# Mutating a minibinder against an Emiliania huxleyi peptidylprolyl isomerase

A lone tryptophan, accompanied by tyrosines and phenylalanines, marked the modelled site on this peptidylprolyl isomerase from Emiliania huxleyi. Every structure and binding effect described here was computed, not measured.

Target sequence: MGKKQPEADPPVRVETTTEGDGKTYPSHGDALTVHYTGRLAKSDEVFDNSRERAPFSFTLGAGTVIRGWELGVASMSLGQRATLSISAEAAYGRKGCDQRGNASGTGFIPPNAALIFDVELLDI

Starting 76-residue binder: QLNDEEYNQPPTRKTLKKVKKRMKKKAKKMPFVSPSDVEEFFKSHIGALKSAKGVEKALTEYLEKLEKKREKKAKQ

In silico complex, binder last:
Amino acid sequence: MGKKQPEADPPVRVETTTEGDGKTYPSHGDALTVHYTGRLAKSDEVFDNSRERAPFSFTLGAGTVIRGWELGVASMSLGQRATLSISAEAAYGRKGCDQRGNASGTGFIPPNAALIFDVELLDI
Amino acid sequence: QLNDEEYNQPPTRKTLKKVKKRMKKKAKKMPFVSPSDVEEFFKSHIGALKSAKGVEKALTEYLEKLEKKREKKAKQ
């Protein structure tokens, strides 16, 4: 008998590494600023690191970032740092993403890649 | 030009090149930013962007914010 198929991975799992203020949370429409490092879950290879460049800003709920970020960062309070473990389906899915040449990292995310992001919420 | 399908797919080198070219054209028409600011965006702002549309929106917001900041400083 083979081992049981695990249930579908959750879109994101958030593991706090530095507590935030526990009071100030993002709302839909807020402009958020983060630092992040992104890596492939399987190989641990880093594909991007904002700390080598500048903080990254995006509008929560605007549909500009992957679903794992929408859900994961929305659960963080101001000043929190956390590891976001994101399923492939909540990231780039079967298509992956090839952004090589636009950042200091590799910029390549293969098809069906689960991602690990270290995210620090700097400003709301 | 990007068609609707490409625009809504995860970014690729090809689609990002098209977005960059379009946005450099736009930046030339803006008084307090330039095509070099578009290049700077692509060195530092790829994040977890979902699609070429997401990149274009984020870059538009970046340029508008930068233009307002520089315009305010130039008028002091």
């Amino acid at each position: 008998m083979g081992k049981k198929q695990p249930e579908a991975d959750p879109p994101v799992r958030v593991e706090t590494t530095t507590e935030g203020d526990g009071k100030t949370y993002p709302s839909h429409g807020d402009a958020l600023t983060v630092h992040y490092t992104g890596r492939l879950a399987k190989s641990d290879e880093v594909f991007d690191n904002s700390r080598e460049r500048a903080p990254f800003s995006f509008t929560l709920g605007a549909g500009t970032v992957i679903r794992g970020w929408e859900l994961g960062v929305a659960s963080m309070s101001l000043g929190q740092r956390a590891t976001l473990s994101i399923s492939a389906e909540a990231a780039y899915g079967r298509k992956g993403c090839d952004q090589r040449g636009n950042a200091s990292g590799t910029g390549f995310i293969p098809p069906n890649a689960a991602l690990i992001f270290d995210v620090e919420l700097l400003d709301i | 030009q990007l068609n609707d399908e490409e625009y809504n797919q995860p970014p690729t080198r090809k689609t990002l090149k098209k977005v960059k070219k379009r946005m450099k054209k736009k930046a030339k028409k803006m008084p307090f930013v330039s095509p070099s600011d578009v290049e700077e965006f692509f060195k530092s702002h790829i994040g977890a962007l979902k699609s070429a549309k997401g990149v274009e929106k984020a870059l538009t917001e970046y340029l508008e914010k930068l233009e307002k900041k520089r315009e305010k400083k130039a008028k002091q």

Binder loop 46–50 lay across the aromatic pocket, with A48 against target W69. A second patch, binder P10, P11, R13 and L16, met the target's Y92 and its K95–R100 loop.

## L16->M + G47->S

The first mutant, L16->M + G47->S, gave a predicted loss against the starting design. Binder L16, in helix 2, had rested on target Q99, and the G47 backbone had hydrogen-bonded to target Y36. No reliable pose emerged. Serine may have disturbed a loop shape requiring glycine, though methionine could also have been responsible.

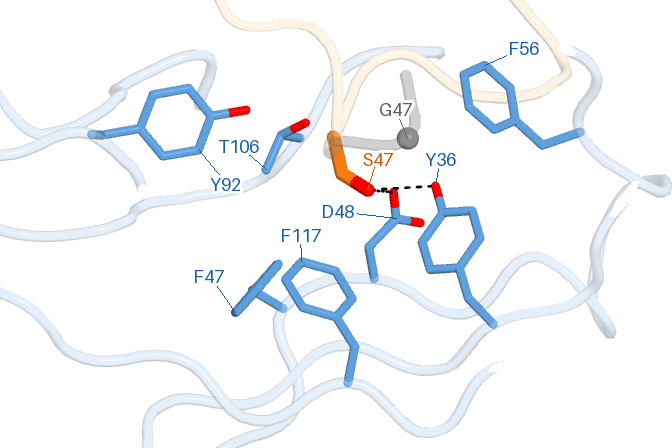
Binder G47->S near target Y36, F56 and Y92, with the old residue gray, the new one orange and target residues blue. Dashes in these pictures mark polar contacts in a single prediction; the discussion ignores those that don't recur across predictions.

## P11->L

With P11->L, predicted binding was much weaker. The binder's loop proline had packed against target C97 and Q99, and the mutant could not be placed with confidence. Leucine is also nonpolar, so the ring's shape or rigidity probably mattered.

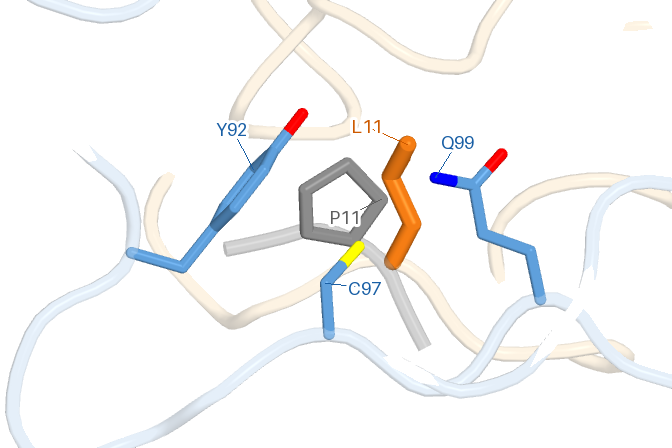
Binder P11->L beside target Y92, C97 and Q99.

## L16->G + K57->R

L16->G + K57->R was expected to be a far weaker binder. Binder L16 had touched target Q99, and K57, in helix 4, target T64; the new arrangement was uncertain. Glycine removes packing surface and destabilizes helices, making it the likelier cause, though neither mutation was tested alone.

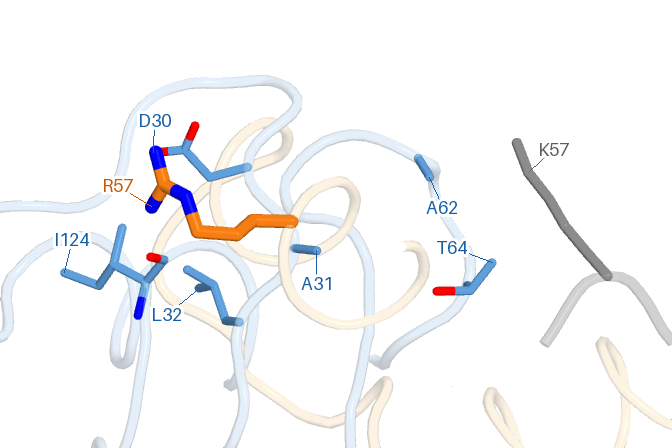
Binder K57->R, laid onto the earlier pose, near target D30, A62 and T64.

## P10->G + A48->E

A large predicted loss followed P10->G + A48->E. Binder loop residue P10 had lain against target Y92 and K95, and A48 against target I66 and W69. Without a trustworthy pose, two explanations remained plausible: glycine loosened its loop, or glutamate's charge was too costly to bury in the pocket.

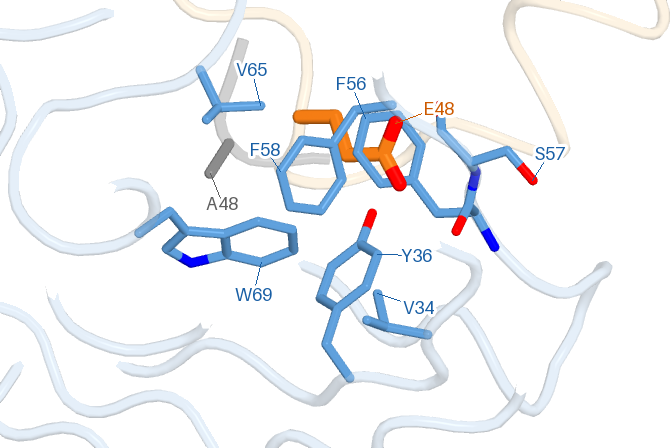
Binder A48->E, overlaid on the earlier pose, among target Y36, F56, V65 and W69.

## Q9->R + A48->I

Predicted binding weakened with Q9->R + A48->I. Binder loop residue Q9 had only grazed target K95, while A48 had occupied the pocket and shared a backbone hydrogen bond with target I66. Repulsion between arginine and that lysine, or isoleucine's bulk, could have contributed, but the complex was too uncertain to tell.

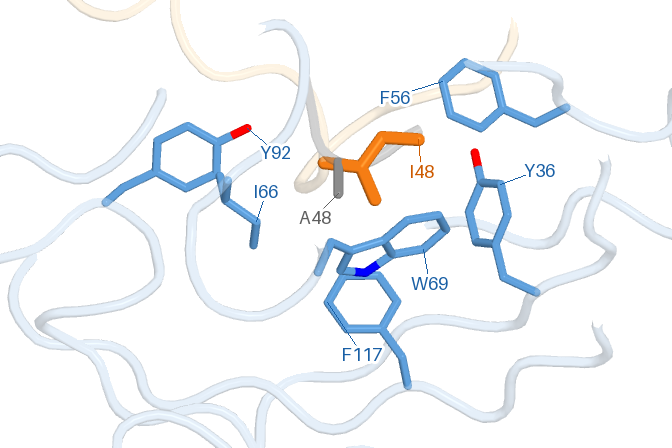
Binder A48->I among target Y36, I66, W69 and F117.

## R13->E + L49->I

R13->E + L49->I produced a predicted loss. In helix 2, binder R13 had packed against target D98 and R100, with a backbone hydrogen bond to the former; E13 met only target G101. Binder I49 retained leucine's contact with target F56 and backbone bond to Y92, but lost target T64. Binder P10 picked up target C97, apparently too little compensation.

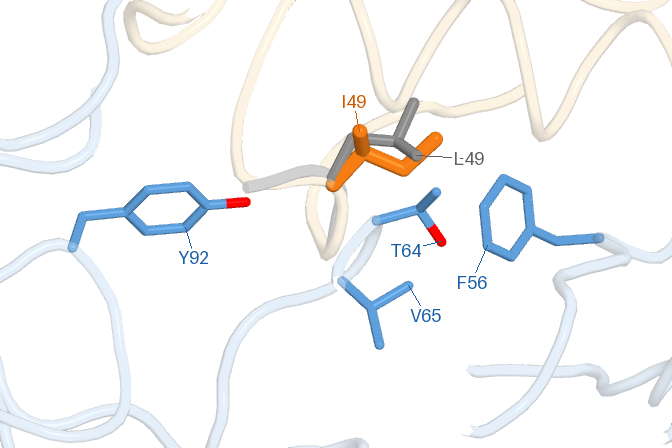
Binder L49->I beside target F56, T64, V65 and Y92.

## L16->W

The L16->W mutant was expected to bind more weakly. The binder's leucine had leaned on target Q99, and no dependable placement was found with tryptophan. The larger ring may have fitted poorly between helix 2 and the target loop.

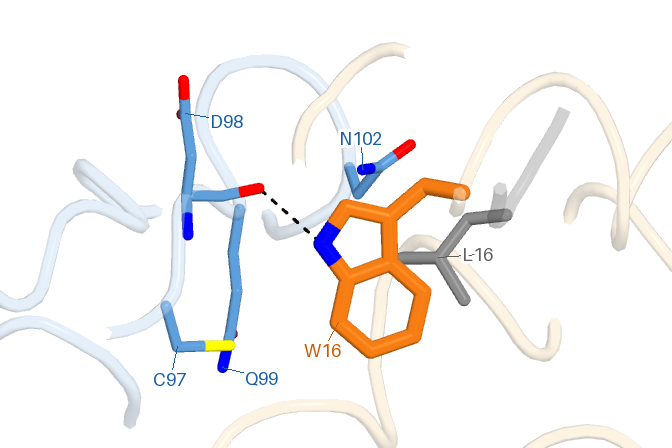
Binder L16->W near target C97, D98, Q99 and N102.

## H45->F + G54->P

Predicted binding fell sharply with H45->F + G54->P. Binder H45, in helix 3, had contacted target F56, and G54, in helix 4, had brushed target T64. The mutant's pose was unresolved. Proline could have distorted its helix, although losing histidine's polarity might also have mattered.

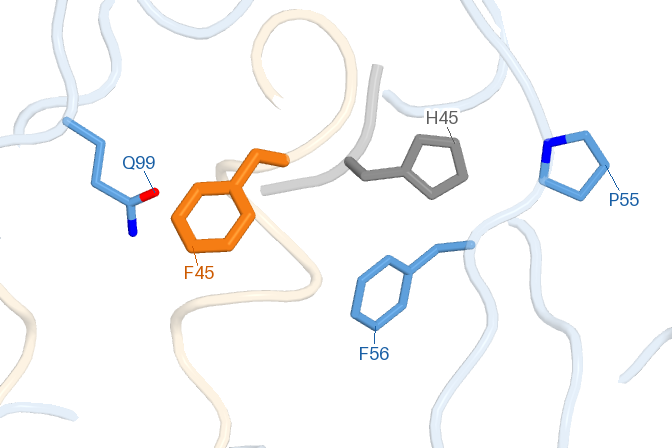
Binder H45->F, superposed on the earlier pose, near target P55, F56 and Q99.

## P11->G

P11->G brought a large predicted loss. No convincing interface replaced the one in which binder P11 met target C97 and Q99. Both a larger and a smaller residue had now fared badly, suggesting that proline held this loop in shape.

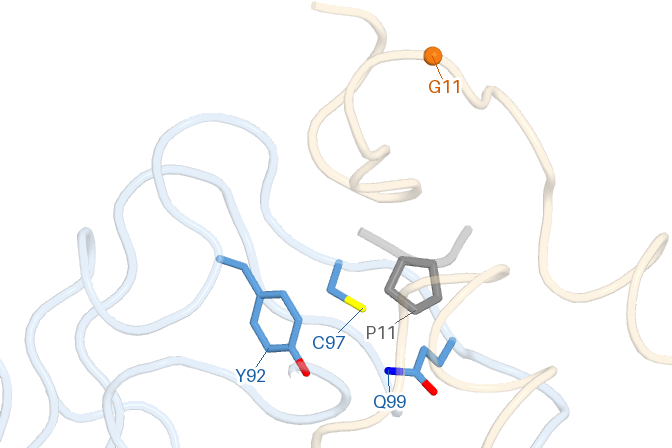
Binder P11->G, laid onto the earlier pose, beside target Y92, C97 and Q99.

## A48->I + K57->I

A48->I + K57->I gave a predicted gain and became the working design. Binder I48 kept the contact with target W69 and the backbone bond to I66, and reached target Y36 and F117. Binder I57 rested on target T64, as lysine had. Fuller occupation of the aromatic pocket was a plausible cause, but A48->I had also appeared in the predicted loss with Q9->R, so the accompanying mutation mattered.

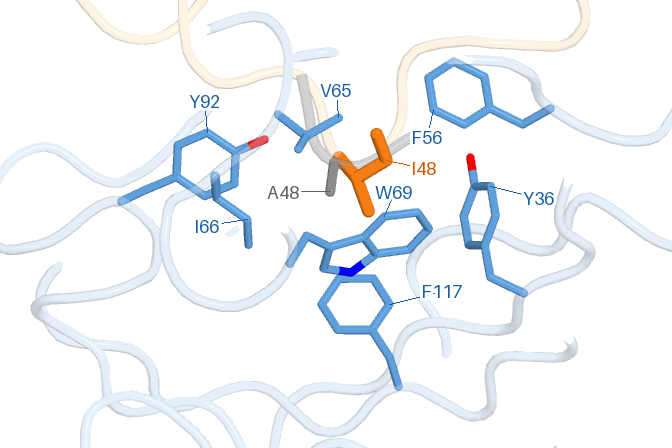
Binder A48->I surrounded by target Y36, I66, W69 and F117.

## Q9->E

Q9->E left predicted binding essentially unchanged and was not retained. Binder E9 formed a salt bridge with target K95, which glutamine had scarcely reached. Competition from water may have cancelled the benefit of pairing the charges.

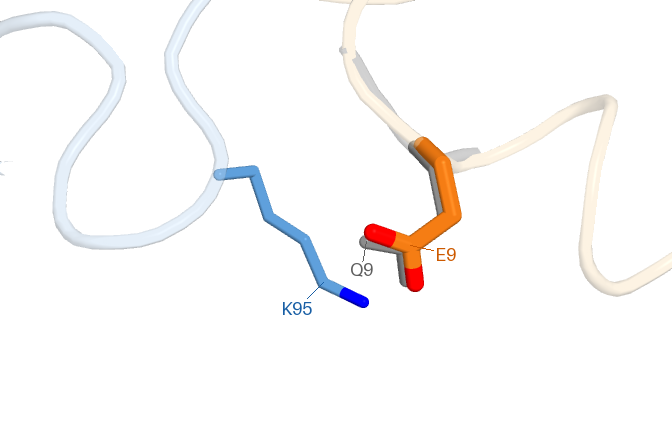
Binder Q9->E next to target K95.

## I46->L + L49->F

Predicted binding was stronger with I46->L + L49->F, and both mutations were carried forward. Binder residue 46 touched target N102 before and after. Binder F49, like leucine, packed against target F56 and T64 and bonded through its backbone to Y92. The unchanged partners did not explain the result, though an aromatic ring might have fitted target F56 more closely.

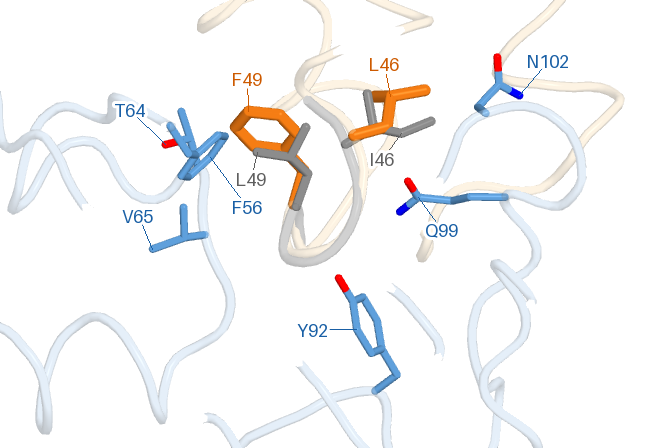
Binder I46->L + L49->F with target F56, T64, Y92 and N102.

## P10->Y + G54->Y

P10->Y + G54->Y was expected to be a much weaker binder than the working design. Binder P10 had nestled against target Y92, K95 and C97, with G54 just reaching target T64. The mutant had no credible pose; either tyrosine could have crowded a spot suited to a compact residue.

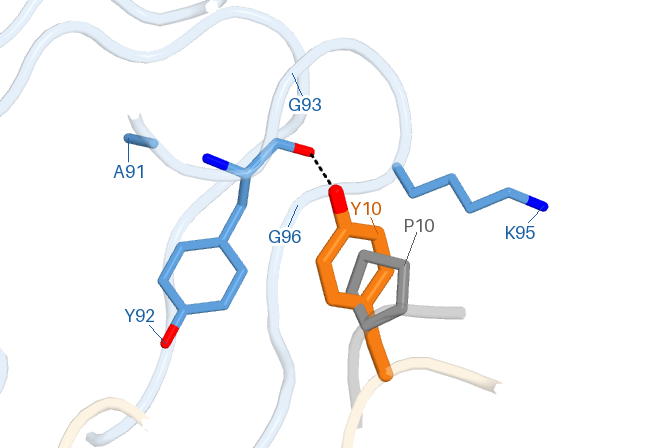
Binder P10->Y near target Y92, G93 and K95.

## K43->L

K43->L yielded a predicted gain and joined the working design. In helix 3, binder K43 had made only glancing contact with target R53; leucine skimmed target R53, A103 and S104. Such light contacts explained little, but removing a positive charge near the arginine may have eased repulsion.

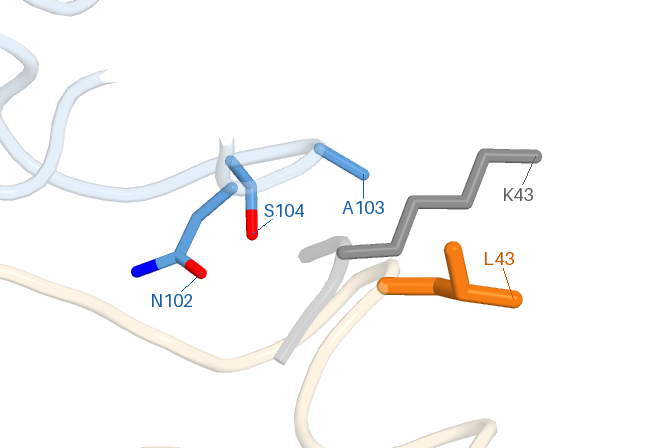
Binder K43->L beside target N102, A103 and S104.

## P10->A + E61->R

For P10->A + E61->R, predicted binding was far weaker. Binder A10 kept target Y92 but lost K95 and C97, whereas binder residue 61, in helix 4, still hydrogen-bonded to target T59. Elsewhere, binder L46 traded target G105 for Q99, binder F42 lost its backbone bond to target S104, and binder K50 left target I66. The local changes pointed toward the missing proline without excluding the charge reversal.

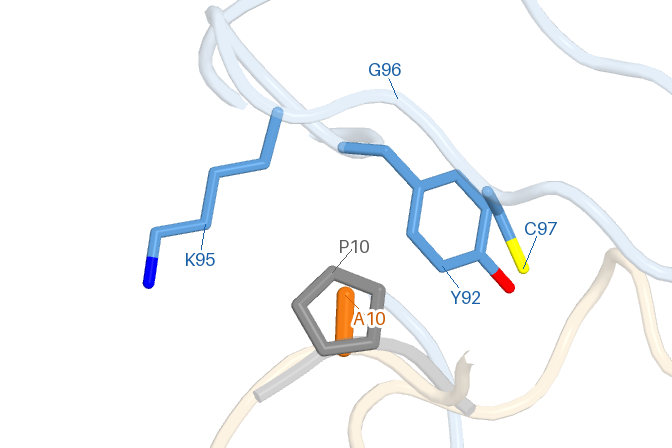
Binder P10->A with target Y92, K95, G96 and C97.

## L46->K + K50->E

L46->K + K50->E resulted in a large predicted loss. Binder L46 had lain on target G105; lysine instead met target D48 and S104, close to the like-charged R53. Binder E50 kept the backbone bond to target T64 and packing with V65 and I66, but lost G63. Binder F49 also lost target V65. Repulsion and reduced packing may both have contributed.

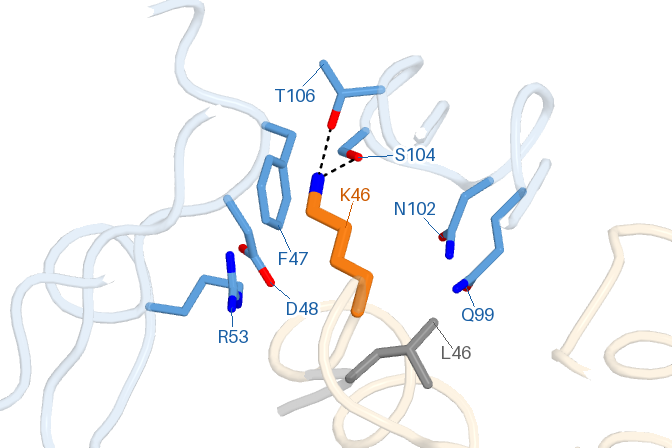
Binder L46->K, with the old binder laid onto the new pose, near target D48, R53 and S104.

## The final design

The best design carried K43->L + I46->L + A48->I + L49->F + K57->I. Its interface was confidently modelled, and predicted binding was much stronger than at the start.

Final sequence: QLNDEEYNQPPTRKTLKKVKKRMKKKAKKMPFVSPSDVEEFFLSHLGIFKSAKGVEIALTEYLEKLEKKREKKAKQ

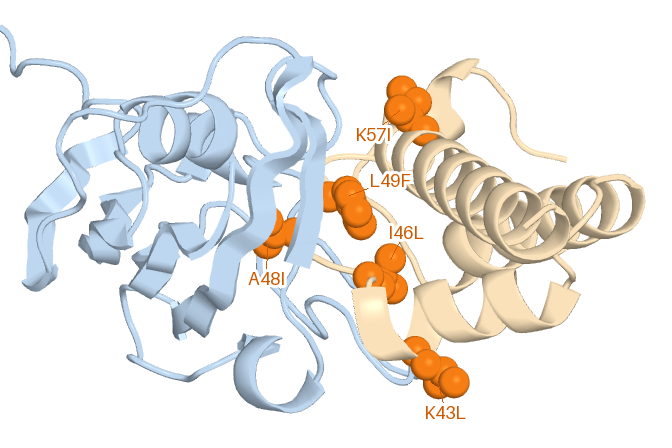
The final complex, with the target pale blue, the binder pale orange and side chains differing from the start as orange spheres.

## What this target wants from a binder

The predictions favored a hydrophobic central loop: binder I48 against target I66, W69 and F117, binder F49 against target F56, and leucine at binder 46. Backbone hydrogen bonds from binder 48–50 to target I66, Y92 and T64 secured it, and binder I57 also covered target T64. These mutations arrived in pairs; only K43->L, a neutral side chain near target R53, earned individual credit.

In the second patch, the predictions favored keeping binder P11 and L16 against target Q99 and, less conclusively, binder P10 and R13. A salt bridge to target K95 added nothing evident. On paired evidence only, the binder changes to avoid were lysine at 46, glutamate at 48 or 50, and replacement of the glycines at 47 and 54.